Side-chain changes in a minibinder against an actinomycete DsbA family protein

The target is a DsbA family protein from Actinomycetes, or possibly one domain of it. Its site combines helices and loops, with hydrophobic side chains bordered by charged ones.

Target sequence: MDVAENSNVTFTEFLDFECEVCGAVYPVVEELREEYAGRVTFVTRYFPLPGHFNSRTAAIAVEAAAQQGKFEEMYHRMFETQGEWGEQQVSAADRFREFAQELDLDLAAYDDAVADPATEARVQQDYDAASALGATGTPTIFVNDEYIPLTSPDDLRKALDAALEE

Starting minibinder, 81 residues: QVSEEEIELIVELVLEIFLEMVRDFTPEEIEELRRMLRRFLRRRFGRRGRGFPHDFEELRRDVRTLLFVFEFIVERRRRRQ

Here is the predicted structure of the unmutated complex.
């Protein structure tokens, strides 16, 4: 039996880096990544909500970092600094560029990626997928193809464990 | 803009609405939850120019998720003791 392919369950989070609730859920997801390491694939997809001033800009910055293999590092930086830049009516674009510098990204390539409409289109592709699946807010979580409401830690673990037994 | 008095009213209403979920928390844990809810509400309604929401379904969903997070934190803390 091909255990790796049959035993791999996908946990997908459609998130907004500026959403304070996504920021609150972030350490929970990090604990689950540890708890289910090697058994569950954790996938992050962009869903920047239109009511947030910096959410699309943050998603584009993370995608620009991803083009240089630094998705995880920028993803962590965004949530760990969210209190500094989130929920404000002032652009955080310069601050995100400072993150790119601190993460040792090629800044010329970063600047090119941020300005490239293809980067924004990649973010929009995830947004459109979330909308097509019926997501109206963040975070929206699926285990494989099943929407999982965040009601209790026990219920979430039960959903992951059940999917692993299929 | 939502006043501090209105934020406190909303926090107490949330605790009343979700009484069954919070009943097993200690007084110290309840106070910690109040601080978390105040911070969330100040950020959501203090600087965004939104005012008090007319559609409470989004707020209820977000608050339920915050309670999920808080339950996770309490569970983890008790495991480590």

All structures and binding effects here come from computation, and none has been measured. Each mutant is made from and compared with the reference, the best design so far, which is initially the starting minibinder. Changed positions always belong to the binder.

1. Here is the prediction for R to L at position 48 with E to L at position 71: binding is sharply down. Loop residue R48 only grazes target E87 and Q89, whereas L48 rests against target Q88. In helix 3, L71 keeps the contact with target P153. Elsewhere, binder F40 leaves target V21, and binder R61 loses its hydrogen bonds to target T140 and the P139 backbone, which may explain the drop.

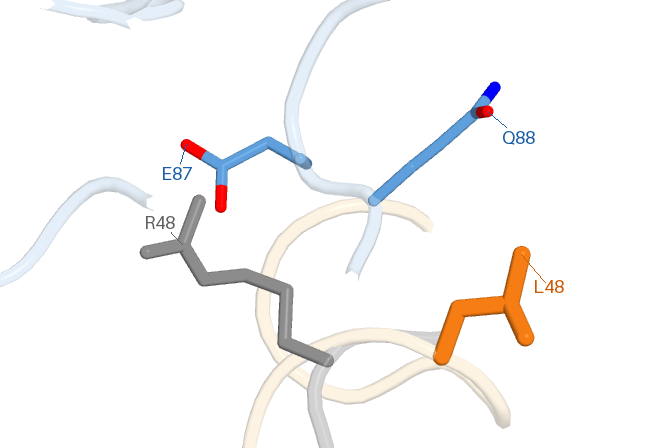
R to L at position 48, with the old binder overlaid on the new pose, showing the old side chain in gray, the new in orange and target E87 and Q88 in blue. Here and below, any dashes link polar atoms that lie close in one sampled model; only those that persist from model to model count as bonds in the text.

2. Grafting R to A at position 48 and R to K at position 76 onto the reference leaves its predicted grip about the same. A48 still brushes target E87, and K76 in helix 3 preserves the salt bridge to target E31, suggesting that either positive side chain serves. Neither change is kept.

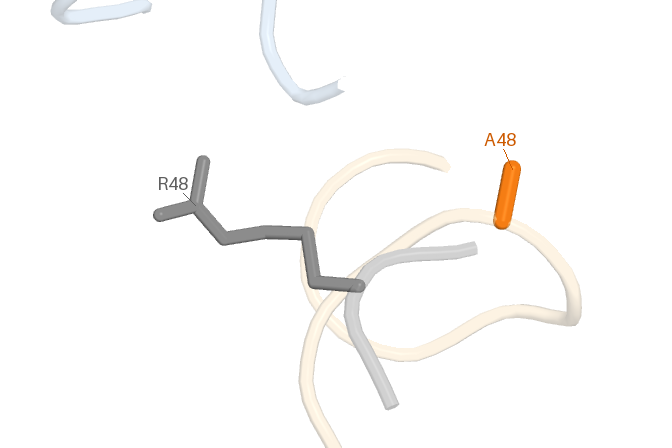
R to A at position 48, with the old binder overlaid on the new pose and no target residue near enough to draw.

3. Under R to T at position 47 and E to V at position 71, modelled binding is far worse. Position 47 in helix 2 gives up a glancing contact with target E87 and Q89, while V71 stays against target P153. Binder F40 and R61 suffer the same losses as in mutant 1. Both mutants make position 71 hydrophobic, which might shift the binder, but neither isolates that change.

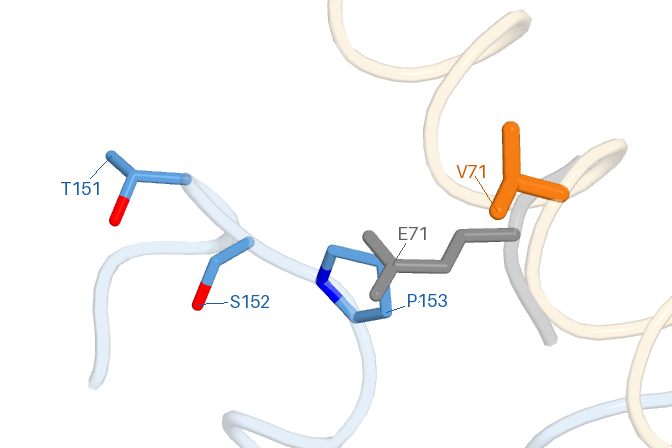
E to V at position 71, beside target T151, S152 and P153.

4. For R to Y at both positions 43 and 48, the computed call is that binding is steeply down. In the reference, R43 in helix 2 hydrogen-bonds to the backbone of target G86, and R48 skims the same stretch. The mutant cannot be placed reliably on the target. Stiff aromatic rings may lack the reach that arginine has here.

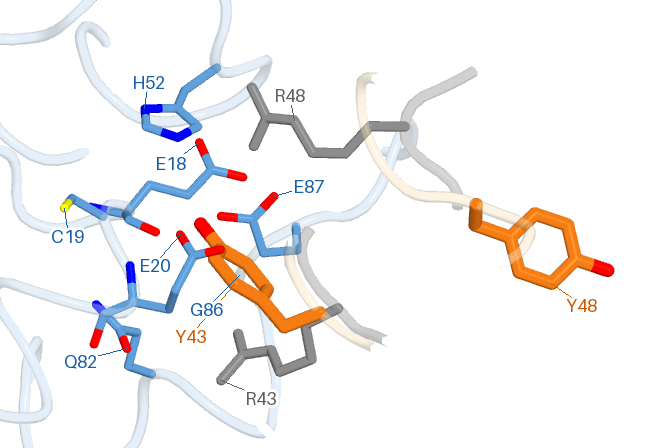
R to Y at positions 43 and 48, overlaid on the reference pose near target E20, H52, G86 and E87.

5. Introducing R to M at position 43, F to D at position 68 and F to Y at position 72 greatly loosens the predicted grip. In helix 3, F68 normally nestles among target V28, L150, S152, P153 and L156, with binder F72 against target V28, E31 and P153. No dependable pose emerges. Burying aspartate in that largely hydrophobic patch is a likely cost, although M43 also cannot supply arginine's hydrogen bond.

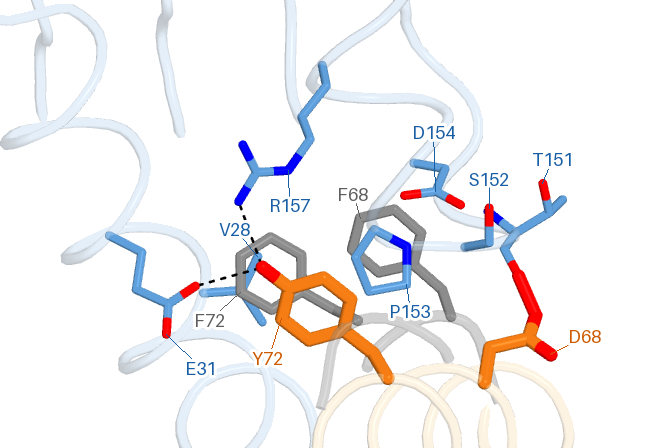
F to Y at position 72 and F to D at position 68, near target V28, E31, P153 and R157.

6. With R to L at position 47, R to E at position 48 and F to I at position 72, expected binding is much worse. The binder's placement becomes uncertain. E48 could repel target E87, and isoleucine may cover target V28 and P153 less well than the ring does.

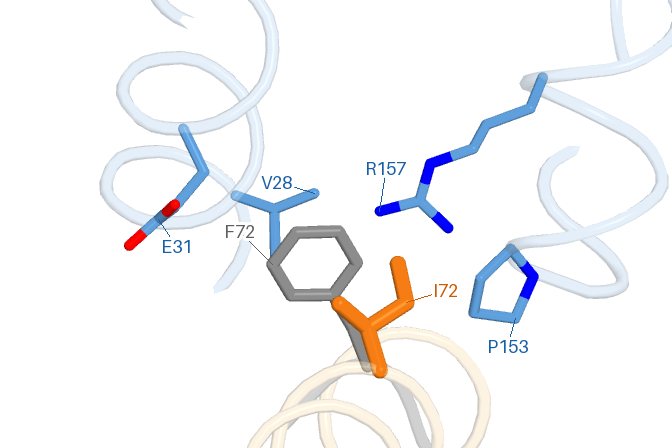
F to I at position 72, overlaid on the reference pose near target V28, E31, P153 and R157.

7. The prediction for R to M at position 47, L to K at position 66 and E to K at position 71 is that binding falls a long way. In the reference, L66 in helix 3 lightly meets target V21 and A24, and binder E71 lies on target P153. Lysine's charge may suit neither nonpolar spot, but there is no trustworthy pose to check.

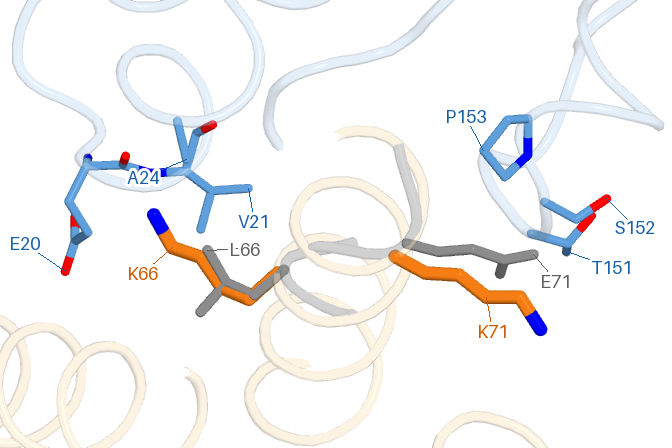
L to K at position 66 and E to K at position 71, overlaid on the reference pose near target V21, A24 and P153.

8. Grafting R to H at position 44 and F to M at position 68 onto the reference severely weakens its modelled hold. The changes remove the helix 2 arginine that pairs with target E20 and the ring that fills the hydrophobic patch. Histidine is shorter and mostly neutral, and methionine is more flexible than phenylalanine, so either could explain why the mutant finds no clear placement.

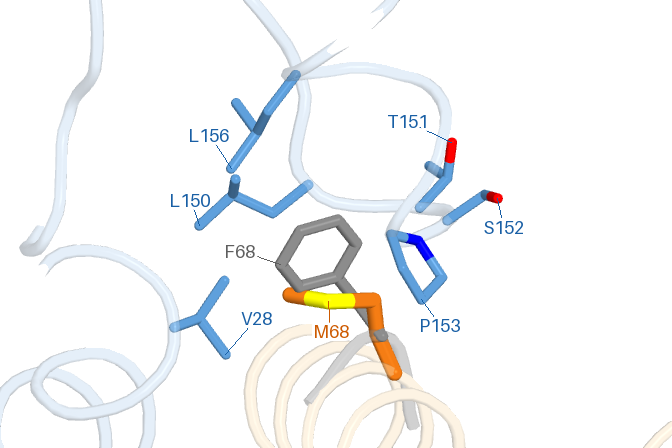
F to M at position 68, among target V28, L150, P153 and L156.

9. Under F to P at position 40 and R to S at position 50, predicted binding is far worse. F40 in helix 2 lies against target E20 and V21, whereas proline scarcely reaches E20 and may also distort the helix. In the loop, S50 loses arginine's faint contact with target G51 and H52.

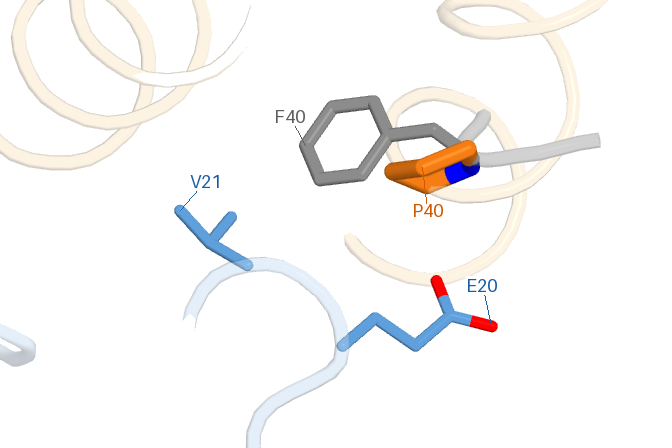
F to P at position 40, beside target E20 and V21.

10. Here is the computed call for R to L at position 44, R to N at position 61 and T to I at position 65: binding is heavily down. In the reference's helix 3, R61 reaches target G137, P139 and T140, and T65 sits on target V21 and L150. The new contacts are unresolved. Asparagine is probably too short to replace R61, and L44 cannot form a salt bridge with target E20.

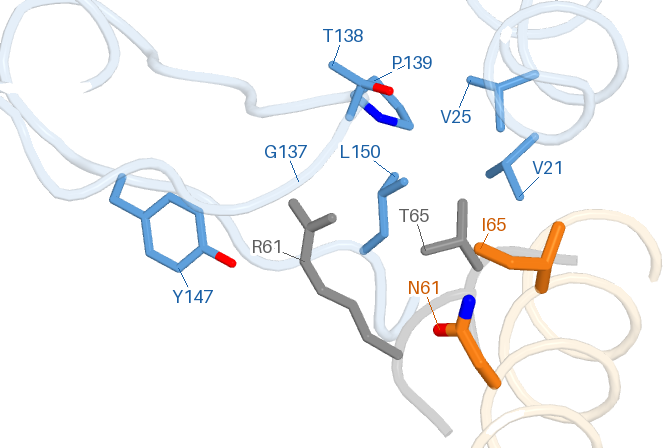
R to N at position 61 and T to I at position 65, near target V21, G137, P139 and L150.

11. Putting R to I at position 61 and T to F at position 65 into the reference greatly loosens its expected grip. Isoleucine's side chain cannot make the hydrogen bonds of R61, and phenylalanine may crowd target V21 and L150. Without a reliable pose, both explanations remain guesses.

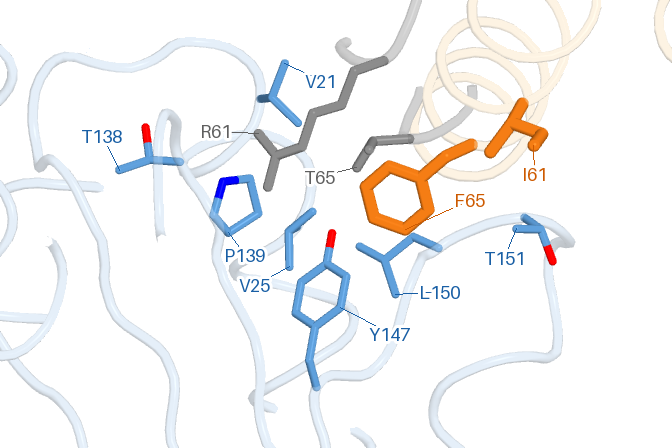
T to F at position 65 and R to I at position 61, near target V21, T138, P139 and L150.

12. With F to L at position 68 and V to M at position 69, modelled binding is much worse. V69 in helix 3 ordinarily fits against target A24, V25 and V28, next to the patch under binder F68. The mutant has no settled placement even though both positions stay hydrophobic, suggesting that shape matters too.

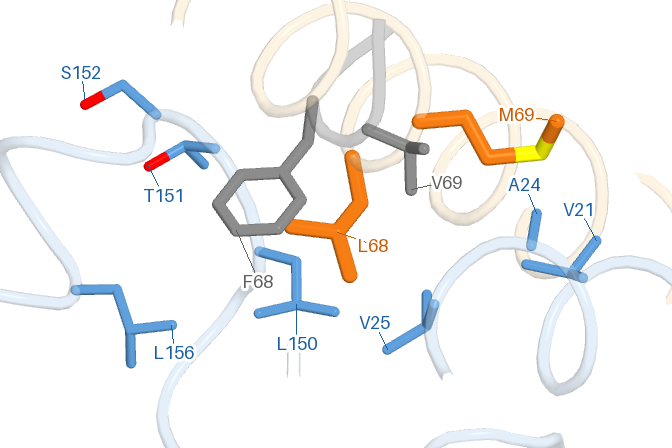
F to L at position 68 and V to M at position 69, overlaid on the reference pose near target A24, V25, L150 and L156.

13. For F to Y at position 40, R to L at position 61 and F to I at position 72, predicted binding is sharply down. The changes add a hydroxyl near target E20 and V21, remove the donor to target P139 and T140, and take a ring off target V28. The pose is uncertain, and any of them could be responsible.

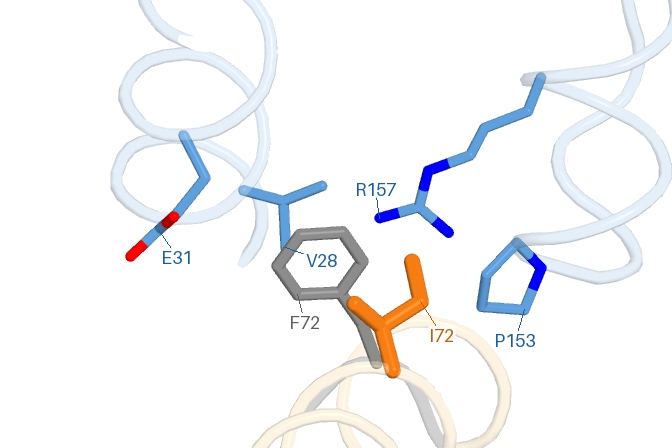
F to I at position 72, superimposed on the reference pose with target V28, E31, P153 and R157.

14. Grafting F to V at position 68 and E to Y at position 75 onto the reference markedly loosens its computed grip, and by a large margin. E75 in helix 3 pairs with target R157 but also lies near the like-charged target D154, so tyrosine would remove both attraction and repulsion. No convincing pose results. Valine probably underfills the space that F68 occupies.

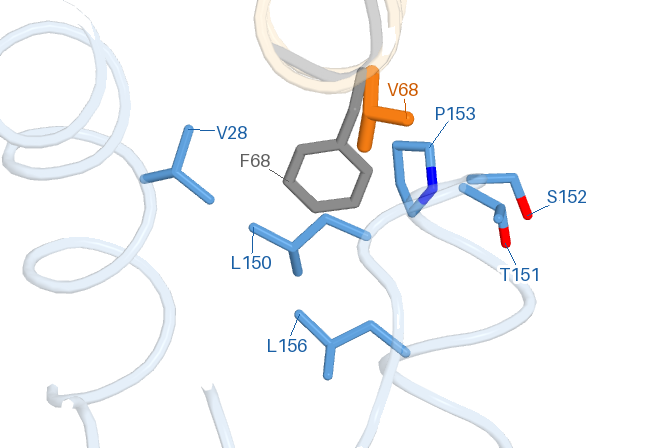
F to V at position 68, overlaid on the reference pose among target V28, L150, P153 and L156.

15. Under P to T at position 53, E to G at position 71 and F to W at position 72, predicted binding is better. W72 keeps target V28 and E31, trades P153 for L32 and R157, and hydrogen-bonds to E31. G71 only grazes target P153, and loop position 53 has no lasting contact before or after. Binder E75 escapes target D154, while binder F40 and V69 lose target V21 and V28, respectively. The larger ring with its NH donor plausibly helps, though it is not tested alone. This mutant becomes the reference.

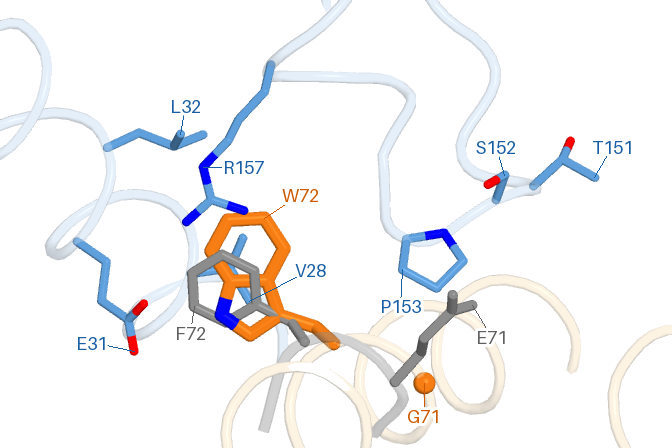
F to W at position 72 and E to G at position 71, near target V28, E31, L32, P153 and R157.

16. Here is the prediction for R to G at position 39 with T to I at position 65: binding is up. Position 39 in helix 2 makes no persistent contact either way. T65 meets target V21 and P139 in the current reference, whereas I65 lies against V21 and L150, and binder R64 gains a hydrogen bond to the target L150 backbone. Isoleucine is branched like threonine but nonpolar, which may suit these neighbours. Its poor showing in mutant 10 may reflect the companion changes or the earlier background. Both changes carry forward.

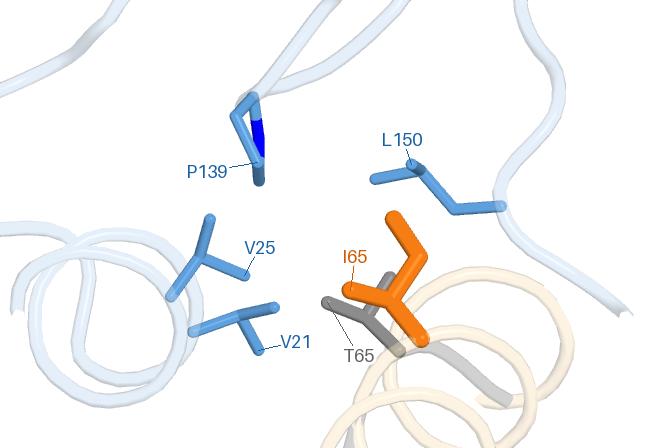
T to I at position 65, among target V21, V25, P139 and L150.

17. Adding S to A at position 3 and R to L at position 44 greatly loosens the reference's predicted grip. Neither loop residue S3 nor R44 holds a stable target contact in this reference, yet the mutant cannot be placed reliably. The contacts do not explain the result.

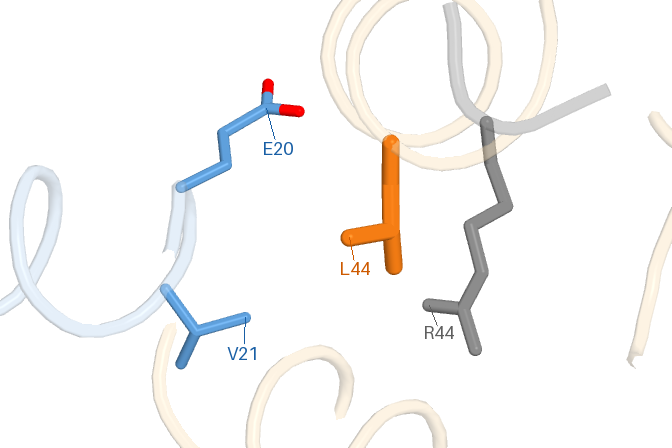
R to L at position 44, overlaid on the reference pose near target E20 and V21.

The best design overall is mutant 16, which carries G39, T53, I65, G71 and W72. It is predicted to bind better than the start, and its interface is modelled with confidence.

Final sequence: QVSEEEIELIVELVLEIFLEMVRDFTPEEIEELRRMLRGFLRRRFGRRGRGFTHDFEELRRDVRILLFVFGWIVERRRRRQ

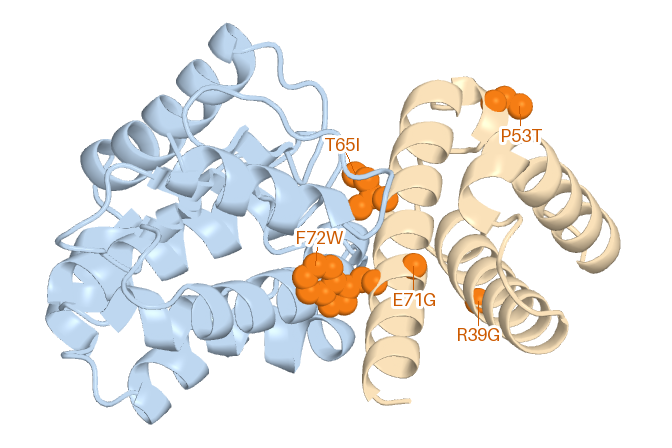
The final complex, with the target pale blue, the binder pale orange and side chains that differ from the start as orange spheres.

The predictions favor a closely fitted hydrophobic face on binder helix 3: isoleucine at 65 against target V21 and L150, phenylalanine at 68 among target V28, L150, P153 and L156, a compact valine at 69 on target A24 and V25, and tryptophan at 72 reaching target V28, E31, L32 and R157. Around this face they favor long polar side chains, with binder R61 and R64 bonding to target backbone at T138 and P139 and at P149 and L150, respectively, and a positive residue at 76 facing target E31. Binder F40 and R43 meet target E20, and binder R48 pairs with target E87, though alanine at 48 is tolerated in the starting background.

The predictions disfavor mutants that replace F68, R61 or R44, shrink position 72, put proline at 40, or put leucine, valine or lysine at 71. Every mutant combines changes, so each single-position preference is an inference.